Designing a nanobody against an Entamoeba RNA polymerase dimerization domain

The surface this nanobody covers has two parts: the exposed edge of a beta strand and a neighboring helix bearing both hydrophobic and acidic side chains. They belong to an Entamoeba protein containing an RNA polymerase Rpb3/Rpb11 dimerization domain.

Target sequence: MSNGISYTIEGEDHTFANPLRHVIANLPDTDLCGYSIPHPSDTKVVFRIQTQKSSKKTPFDVMEDGCKELIRQMDELNELYEAAF

Starting nanobody: EVQLVESGGGLVQPGGSLTLSCAASGFTISDRILAWYRQAPGKKRELVAGIISKRITMYMDSVKGRFTISRDNAKNSVYLQMNSLRAEDTAVYYCAAREYGGYYDSFYWGQGTLVTVSS

The two are predicted to dock like this:
Amino acid sequence: MSNGISYTIEGEDHTFANPLRHVIANLPDTDLCGYSIPHPSDTKVVFRIQTQKSSKKTPFDVMEDGCKELIRQMDELNELYEAAF
Amino acid sequence: EVQLVESGGGLVQPGGSLTLSCAASGFTISDRILAWYRQAPGKKRELVAGIISKRITMYMDSVKGRFTISRDNAKNSVYLQMNSLRAEDTAVYYCAAREYGGYYDSFYWGQGTLVTVSS
């Protein structure tokens, strides 16, 4: 049976990881999504993602979908910012 | 045309190390998701490690801390450093790449390179 898979994101902390976790957790293919910072002095964030049993998406797919959705939300925010100024 | 060519496989003793290399041609690896998969005899091909971006890497639990995936954009190449090898790491290792925005069946695959870990 397949092992668990973890993702390491370099150069980030809660500021990036918290919204990414939220976006990934809300994807239809995601069962569970959590993250931790193993060493508080390090700038590494470790994610763990479990997909729904019925999903055909891989962990690559779910991480990519999460990043794309986060980008989409950030683009929307940027458009609102530019319209205000 | 797209091509991935693995090299560096061989026979190694338990506890030993190997470096696998994967040379890409026909596309630029810098804008791709990159991965190493492996397939042991009688088993399904399984993900070993991946690079989603410059700062995002992934590993299966059984290899985390022992294996390191990396890339060299100038050489258009992907690497897998394998340390502290175990008998259960014996498999054919495949280099794989896919575009962002592609889905599950859009990987390009190499031919594979055999790694045998045995006394």

All structures here are modeled, so every effect on binding is a prediction too. Numbering runs sequentially along each chain, without an antibody scheme.

Initially, the binder's CDR2 region pairs backbone to backbone with the target strand. Residues from all three CDRs (the variable loops) and the framework surround target Phe60 on the helix. Each mutant is made from, and compared with, the parent sequence, meaning the best design so far. Mutations are always in the binder.

1. Problem: Binder Ile33, in CDR1, rests against target Phe60. What does I33H do? Solution: The ranking hardly moves, and the parent sequence stays. Histidine keeps that contact and hydrogen-bonds to target Glu64, but a framework backbone bond to target Gly4 disappears, perhaps offsetting the gain.

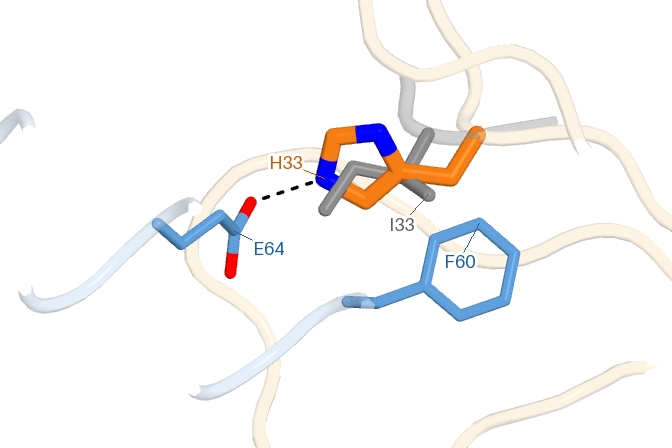
I33H beside target Phe60 and Glu64, with the old side chain gray, the new one orange and target residues blue. In every panel, a dashed line is a polar contact in that particular model; the text follows the consensus of the predictions, so the two can differ.

2. Problem: In CDR2, Ile52 touches target Tyr7, Phe60 and Met63, Met58 touches target Ile5, Tyr7, Pro59 and Phe60, and Lys54 has no steady partner. How does I52F/K54E/M58G fare? Solution: It ranks far lower and is dropped, with no reliable placement on the target. Glycine may leave a hydrophobic gap, though its effect is not isolated.

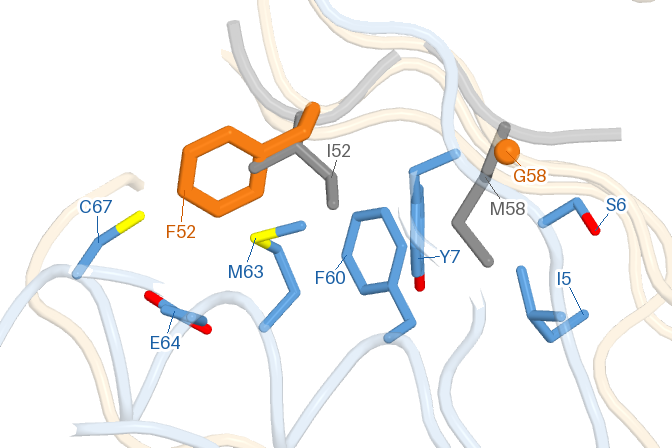
I52F and M58G near target Ile5, Tyr7, Phe60 and Met63.

3. Problem: Glu99 in CDR3 makes no consistent target contact. Does shortening it with E99D matter? Solution: Yes, the mutant is inferior by the score and is discarded. Its binding geometry is uncertain, and direct contacts do not explain the loss.

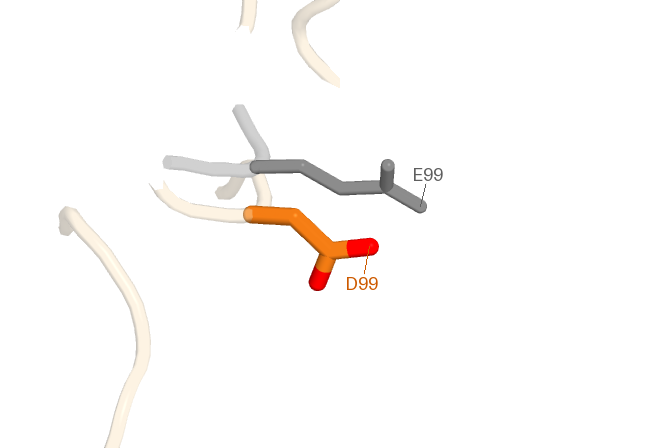
E99D, with no target residue close enough to draw.

4. Problem: Ala35 in CDR1 meets target Phe60. In CDR3, Tyr100 grazes target Glu64, Gly102 has no stable contact, and Tyr104 lies against target Lys56 and Asp61. What follows from A35T/Y100S/G102K/Y104E? Solution: The mutant ranks much lower, lacks a dependable bound model and is set aside. Glutamate near the acidic helix might be repelled, but any of these mutations could contribute.

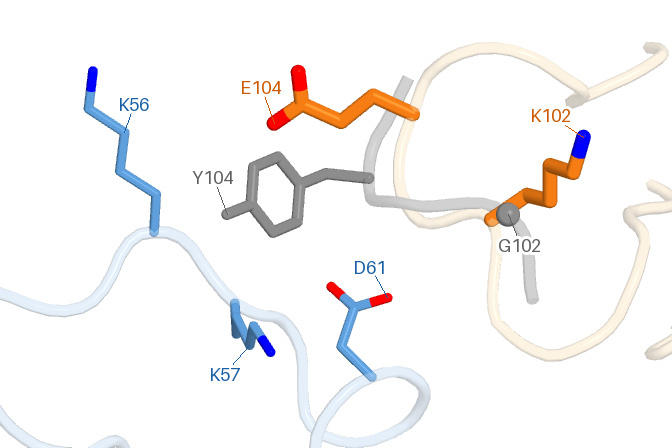
Y104E and G102K laid onto the parent's pose, near target Lys56, Lys57 and Asp61.

5. Problem: CDR3's Arg98 forms salt bridges with target Asp61 and Glu64. Binder Phe107 contacts target Phe60, which binder Leu34 only brushes, while binder Tyr103 has no regular partner. What about L34F/R98F/Y103H/F107V? Solution: It is inferior by the score, so the parent sequence stands. No clear binding mode emerges, plausibly because both a charge pairing and an aromatic contact are removed.

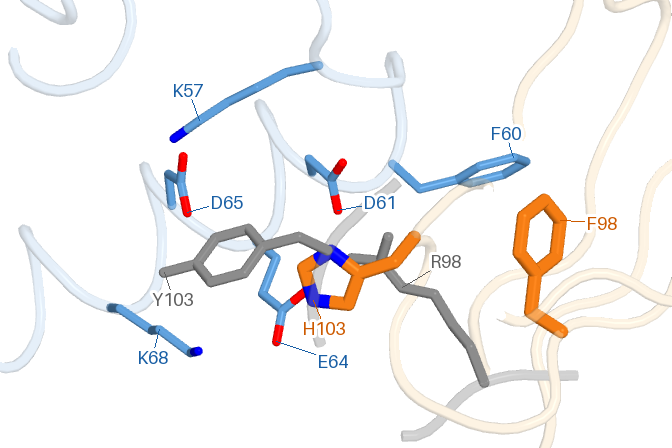
R98F and Y103H near target Phe60, Asp61, Glu64 and Asp65.

6. Problem: Binder Ile52 and Met58 both contact target Tyr7 and Phe60, whereas binder Glu99 has no lasting contact. How does I52F/M58L/E99R compare? Solution: It ranks lower and is not kept. The model cannot place it confidently. Both substitutions of Glu99 accompany losses, hinting at a role in loop shape, but the CDR2 mutations could also be responsible.

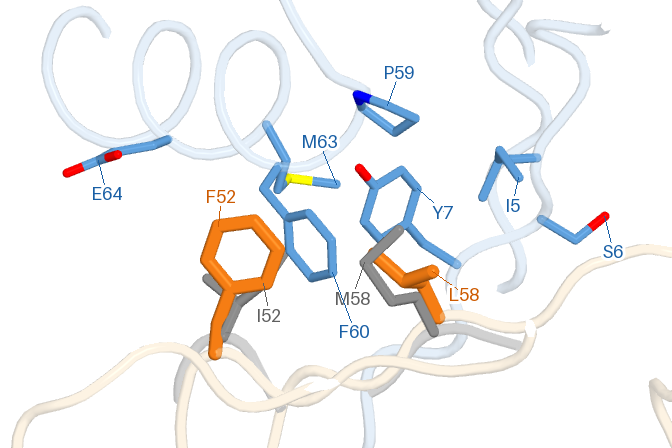
M58L and I52F near target Tyr7, Pro59, Phe60 and Met63.

7. Problem: Tyr59 in CDR2 shares a backbone hydrogen bond with target Ser6. What happens with Y59N? Solution: The mutant ranks higher and becomes the parent sequence. Asparagine makes the same bond, which needs no particular side chain, so the contacts leave the gain unexplained.

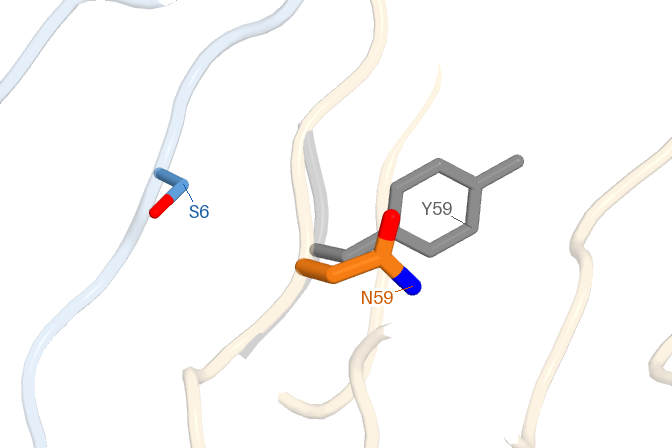
Y59N beside target Ser6.

8. Problem: Binder Met58 sits between the target's strand and helix, binder Asn59 pairs with target Ser6, and binder Gly102 now skims target Asp61. What does M58W/N59F/G102H bring? Solution: This mutant is far inferior by the score and is rejected, with no trustworthy complex. Tryptophan may crowd position 58, and the favorable asparagine is also lost.

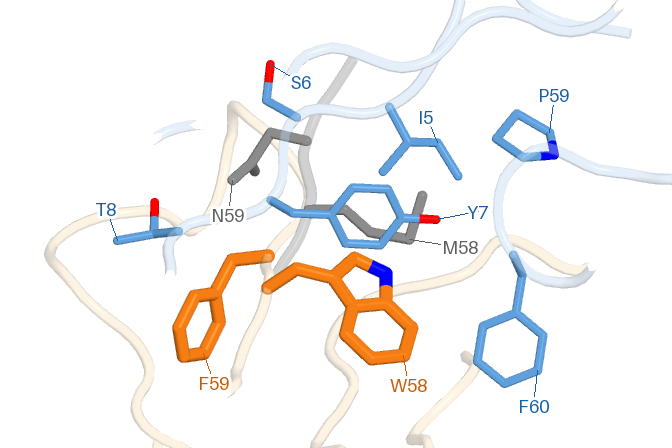
M58W and N59F near target Ser6, Tyr7, Pro59 and Phe60.

9. Problem: Binder Arg98 pairs with target Asp61 and Glu64. What is the effect of R98P? Solution: It ranks far lower, leaving the parent sequence in place. Its position on the target is unresolved. Proline removes the positive charge and constrains the backbone at the base of CDR3, and either could matter.

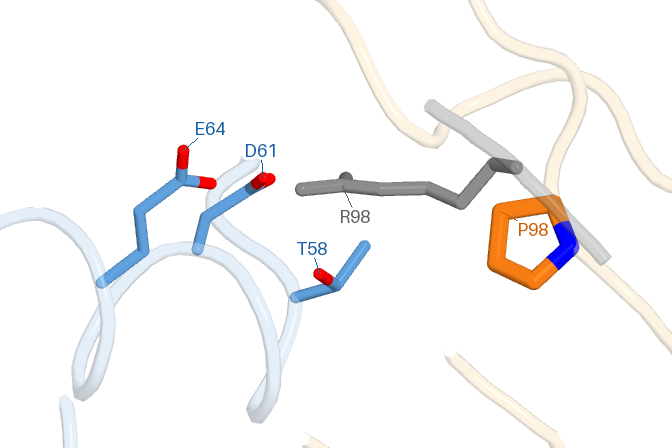
R98P near target Thr58, Asp61 and Glu64.

10. Problem: In CDR2, Ile52 and Met58 cover target Tyr7 and Phe60, and Arg55 lies against target Glu10, bonded through the backbone. Where does I52M/R55I/M58V land? Solution: It is superior by the score and is carried forward. Met52 touches target Phe60, Met63 and Glu64, while Val58 retains target Tyr7 and Phe60. Ile55 keeps the backbone bond and adds contact with target Ile9. Beta-branched valine and isoleucine suit strands, which may help, although no single mutation can take the credit.

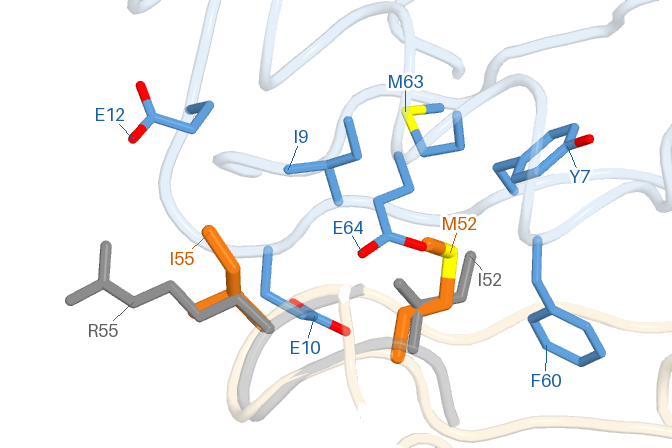
R55I and I52M near target Ile9, Glu10, Phe60 and Met63.

11. Problem: Along CDR2, Ile56 touches target Ile9, Val58 touches target Tyr7 and Phe60, and Asn59 bonds to target Ser6. How does I56L/V58W/N59Y do? Solution: It ranks much lower and is abandoned, without a convincing bound arrangement. As in mutant 8, a bulky residue at 58 comes with the loss of Asn59, so their effects cannot be separated.

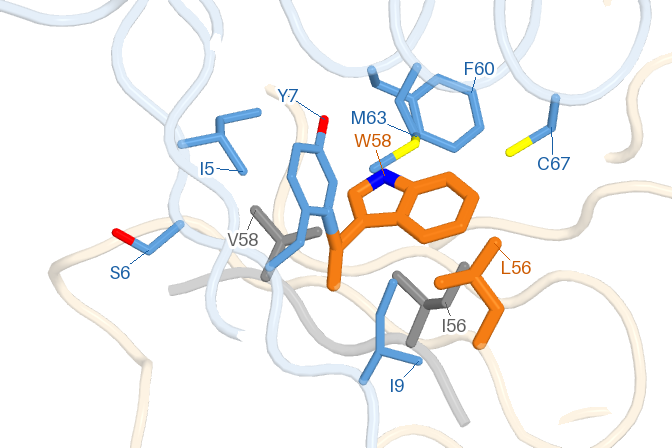
V58W and I56L near target Tyr7, Ile9, Phe60 and Met63.

12. Problem: Binder Ile56 leans on target Ile9. What does I56L do alone? Solution: It is about level by the score, and isoleucine stays. Leucine also reaches target Tyr7 and Met63, while binder Met52 loses target Glu64. This points to the other mutations as the likely trouble in mutant 11.

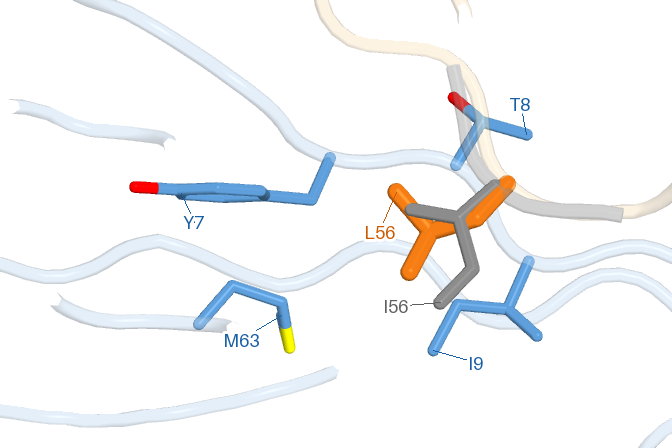
I56L among target Tyr7, Thr8, Ile9 and Met63.

13. Problem: Phe107 in CDR3 sits against target Phe60. What comes of F107V? Solution: The mutant ranks lower, so phenylalanine remains. Valine makes no steady contact, and binder Arg98 loses its salt bridge to target Glu64. The smaller side chain probably cannot reach the target's ring.

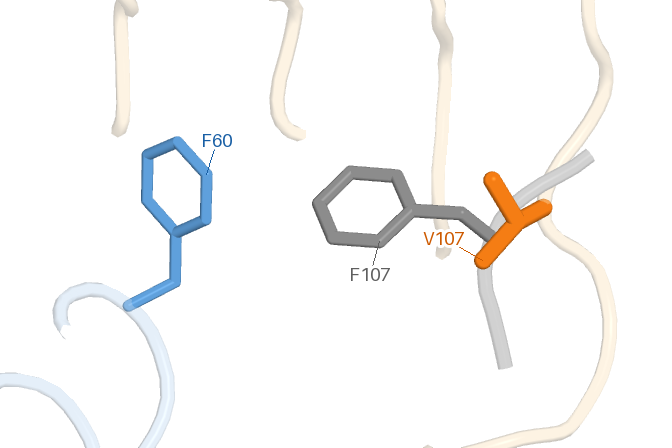
F107V beside target Phe60.

14. Problem: Binder Arg98 bridges to target Asp61 and Glu64. How does R98K compare? Solution: The two rank about equally, and arginine is retained. Lysine pairs only with target Asp61, suggesting that a positive charge here matters more than reaching both acids.

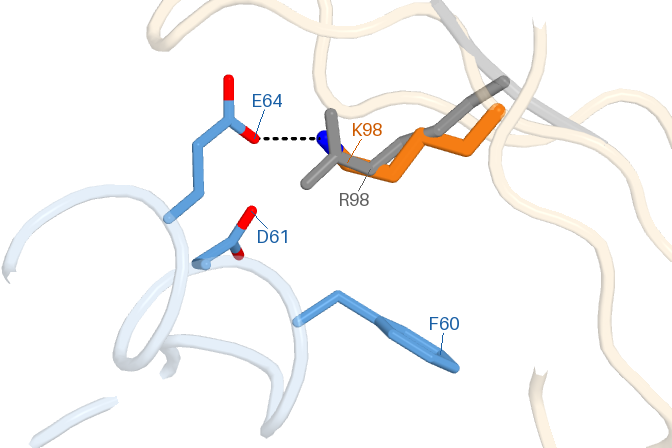
R98K near target Phe60, Asp61 and Glu64.

15. Problem: Binder Ile56 contacts target Ile9 and binder Tyr100 contacts target Glu64, while binder Leu34 and Tyr104 now lack steady partners. What does L34I/I56L/Y100R/Y104D change? Solution: Very little by the score, and it is not adopted. Leu56 adds target Met63, Arg100 only grazes target Glu64, and positions 34 and 104 stay unengaged. A framework contact with target Asn3 is lost, so small effects may cancel.

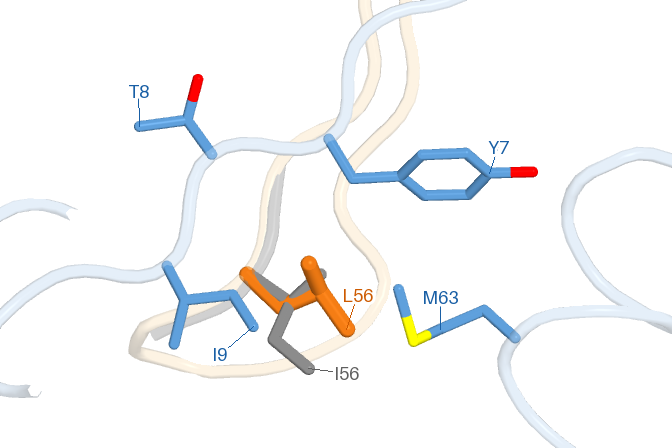
I56L in this combination, near target Tyr7, Ile9 and Met63.

16. Problem: Binder Met52 touches target Phe60, Met63 and Glu64, and binder Ile55 touches target Ile9 and Glu10. Binder Asp31 and Lys54 make no firm contact. What results from D31N/M52L/K54P/I55R? Solution: It roughly ties with the parent sequence, which stays. Leu52 gives up target Glu64. Arg55 loses target Ile9 but gains a salt bridge to target Glu12 and hydrogen bonds to the nearby backbone. Polar contacts may be compensating for lost packing.

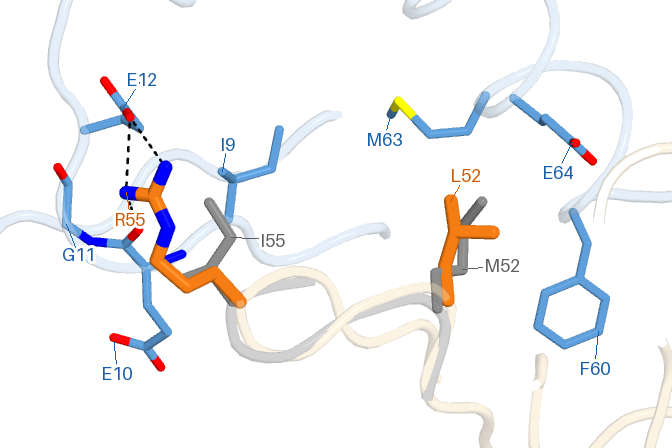
I55R and M52L near target Glu10, Glu12, Phe60 and Met63.

17. Problem: Binder Val58 nestles against target Tyr7 and Phe60. What does the similarly sized V58N do? Solution: It proves far inferior by the score and is dropped. Asparagine touches both rings and target Ile5, but the binder shifts, and its Lys64 loses a hydrogen bond to target Ser6. Burying a polar amide among hydrophobic groups is the likely cost.

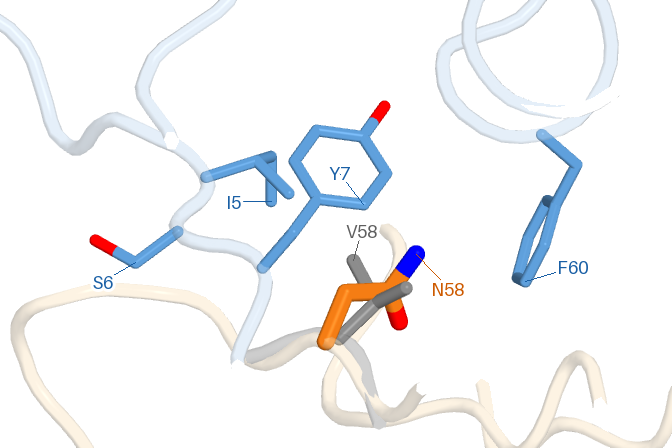
V58N among target Ile5, Ser6, Tyr7 and Phe60.

18. Problem: Binder Ile33 and Met52 both contact target Phe60, while Tyr103 and Tyr104 in CDR3 have no stable partners. How does I33K/M52F/Y103R/Y104G fare? Solution: It ranks higher and replaces the parent sequence. Lys33 and Phe52 keep their predecessors' contacts. Arg103 forms salt bridges with target Asp61, Glu64 and Asp65, and the Gly104 backbone bonds to target Asp61, although binder Arg98 releases target Glu64. Better charge matching with the helix is a plausible reason, but none of these mutations is tested alone.

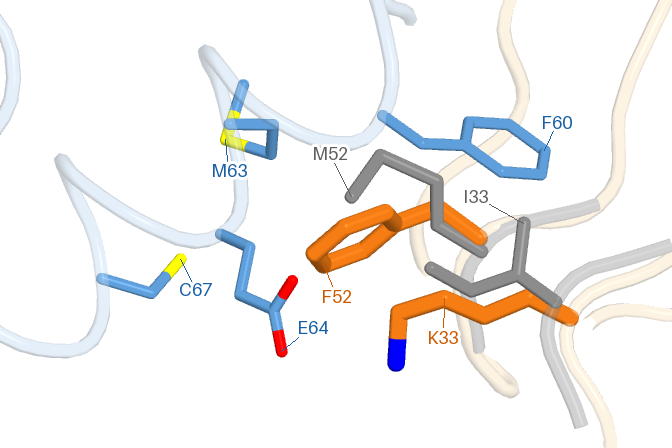
M52F and I33K near target Phe60, Met63, Glu64 and Cys67.

Mutant 18 is the best design overall. It ranks far higher than the start, has a confidently predicted interface and carries I33K/I52F/R55I/M58V/Y59N/Y103R/Y104G.

Final sequence: EVQLVESGGGLVQPGGSLTLSCAASGFTISDRKLAWYRQAPGKKRELVAGIFSKIITVNMDSVKGRFTISRDNAKNSVYLQMNSLRAEDTAVYYCAAREYGGRGDSFYWGQGTLVTVSS

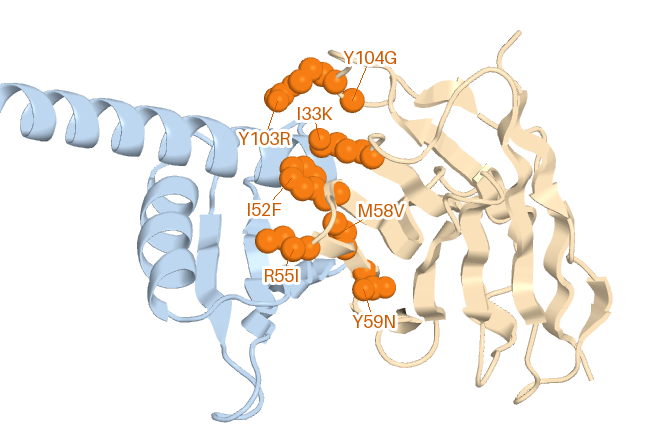
The final complex, with the target pale blue, the binder pale orange and side chains that differ from the start as orange spheres.

The predictions favor a binder that pairs with the target's strand, using the backbone at positions 55, 57, 59 and 61 to meet target Glu10, Thr8, Ser6 and Gly4. Asparagine is preferred to tyrosine at binder position 59, and either isoleucine or leucine serves at 56.

Around target Phe60, they favor hydrophobic cover: a modest nonpolar side chain such as valine at binder position 58, phenylalanine at 107, and a hydrophobic residue at 52, where several sizes appear workable. Facing target Asp61, Glu64 and Asp65, they favor positive charge in CDR3, with arginine or lysine at 98 and probably arginine at 103.

For predicted binding, avoid a polar amide at 58, proline at 98, and shortening Phe107 or Glu99. Glycine and tryptophan at 58 also look risky, though they appear only alongside other mutations.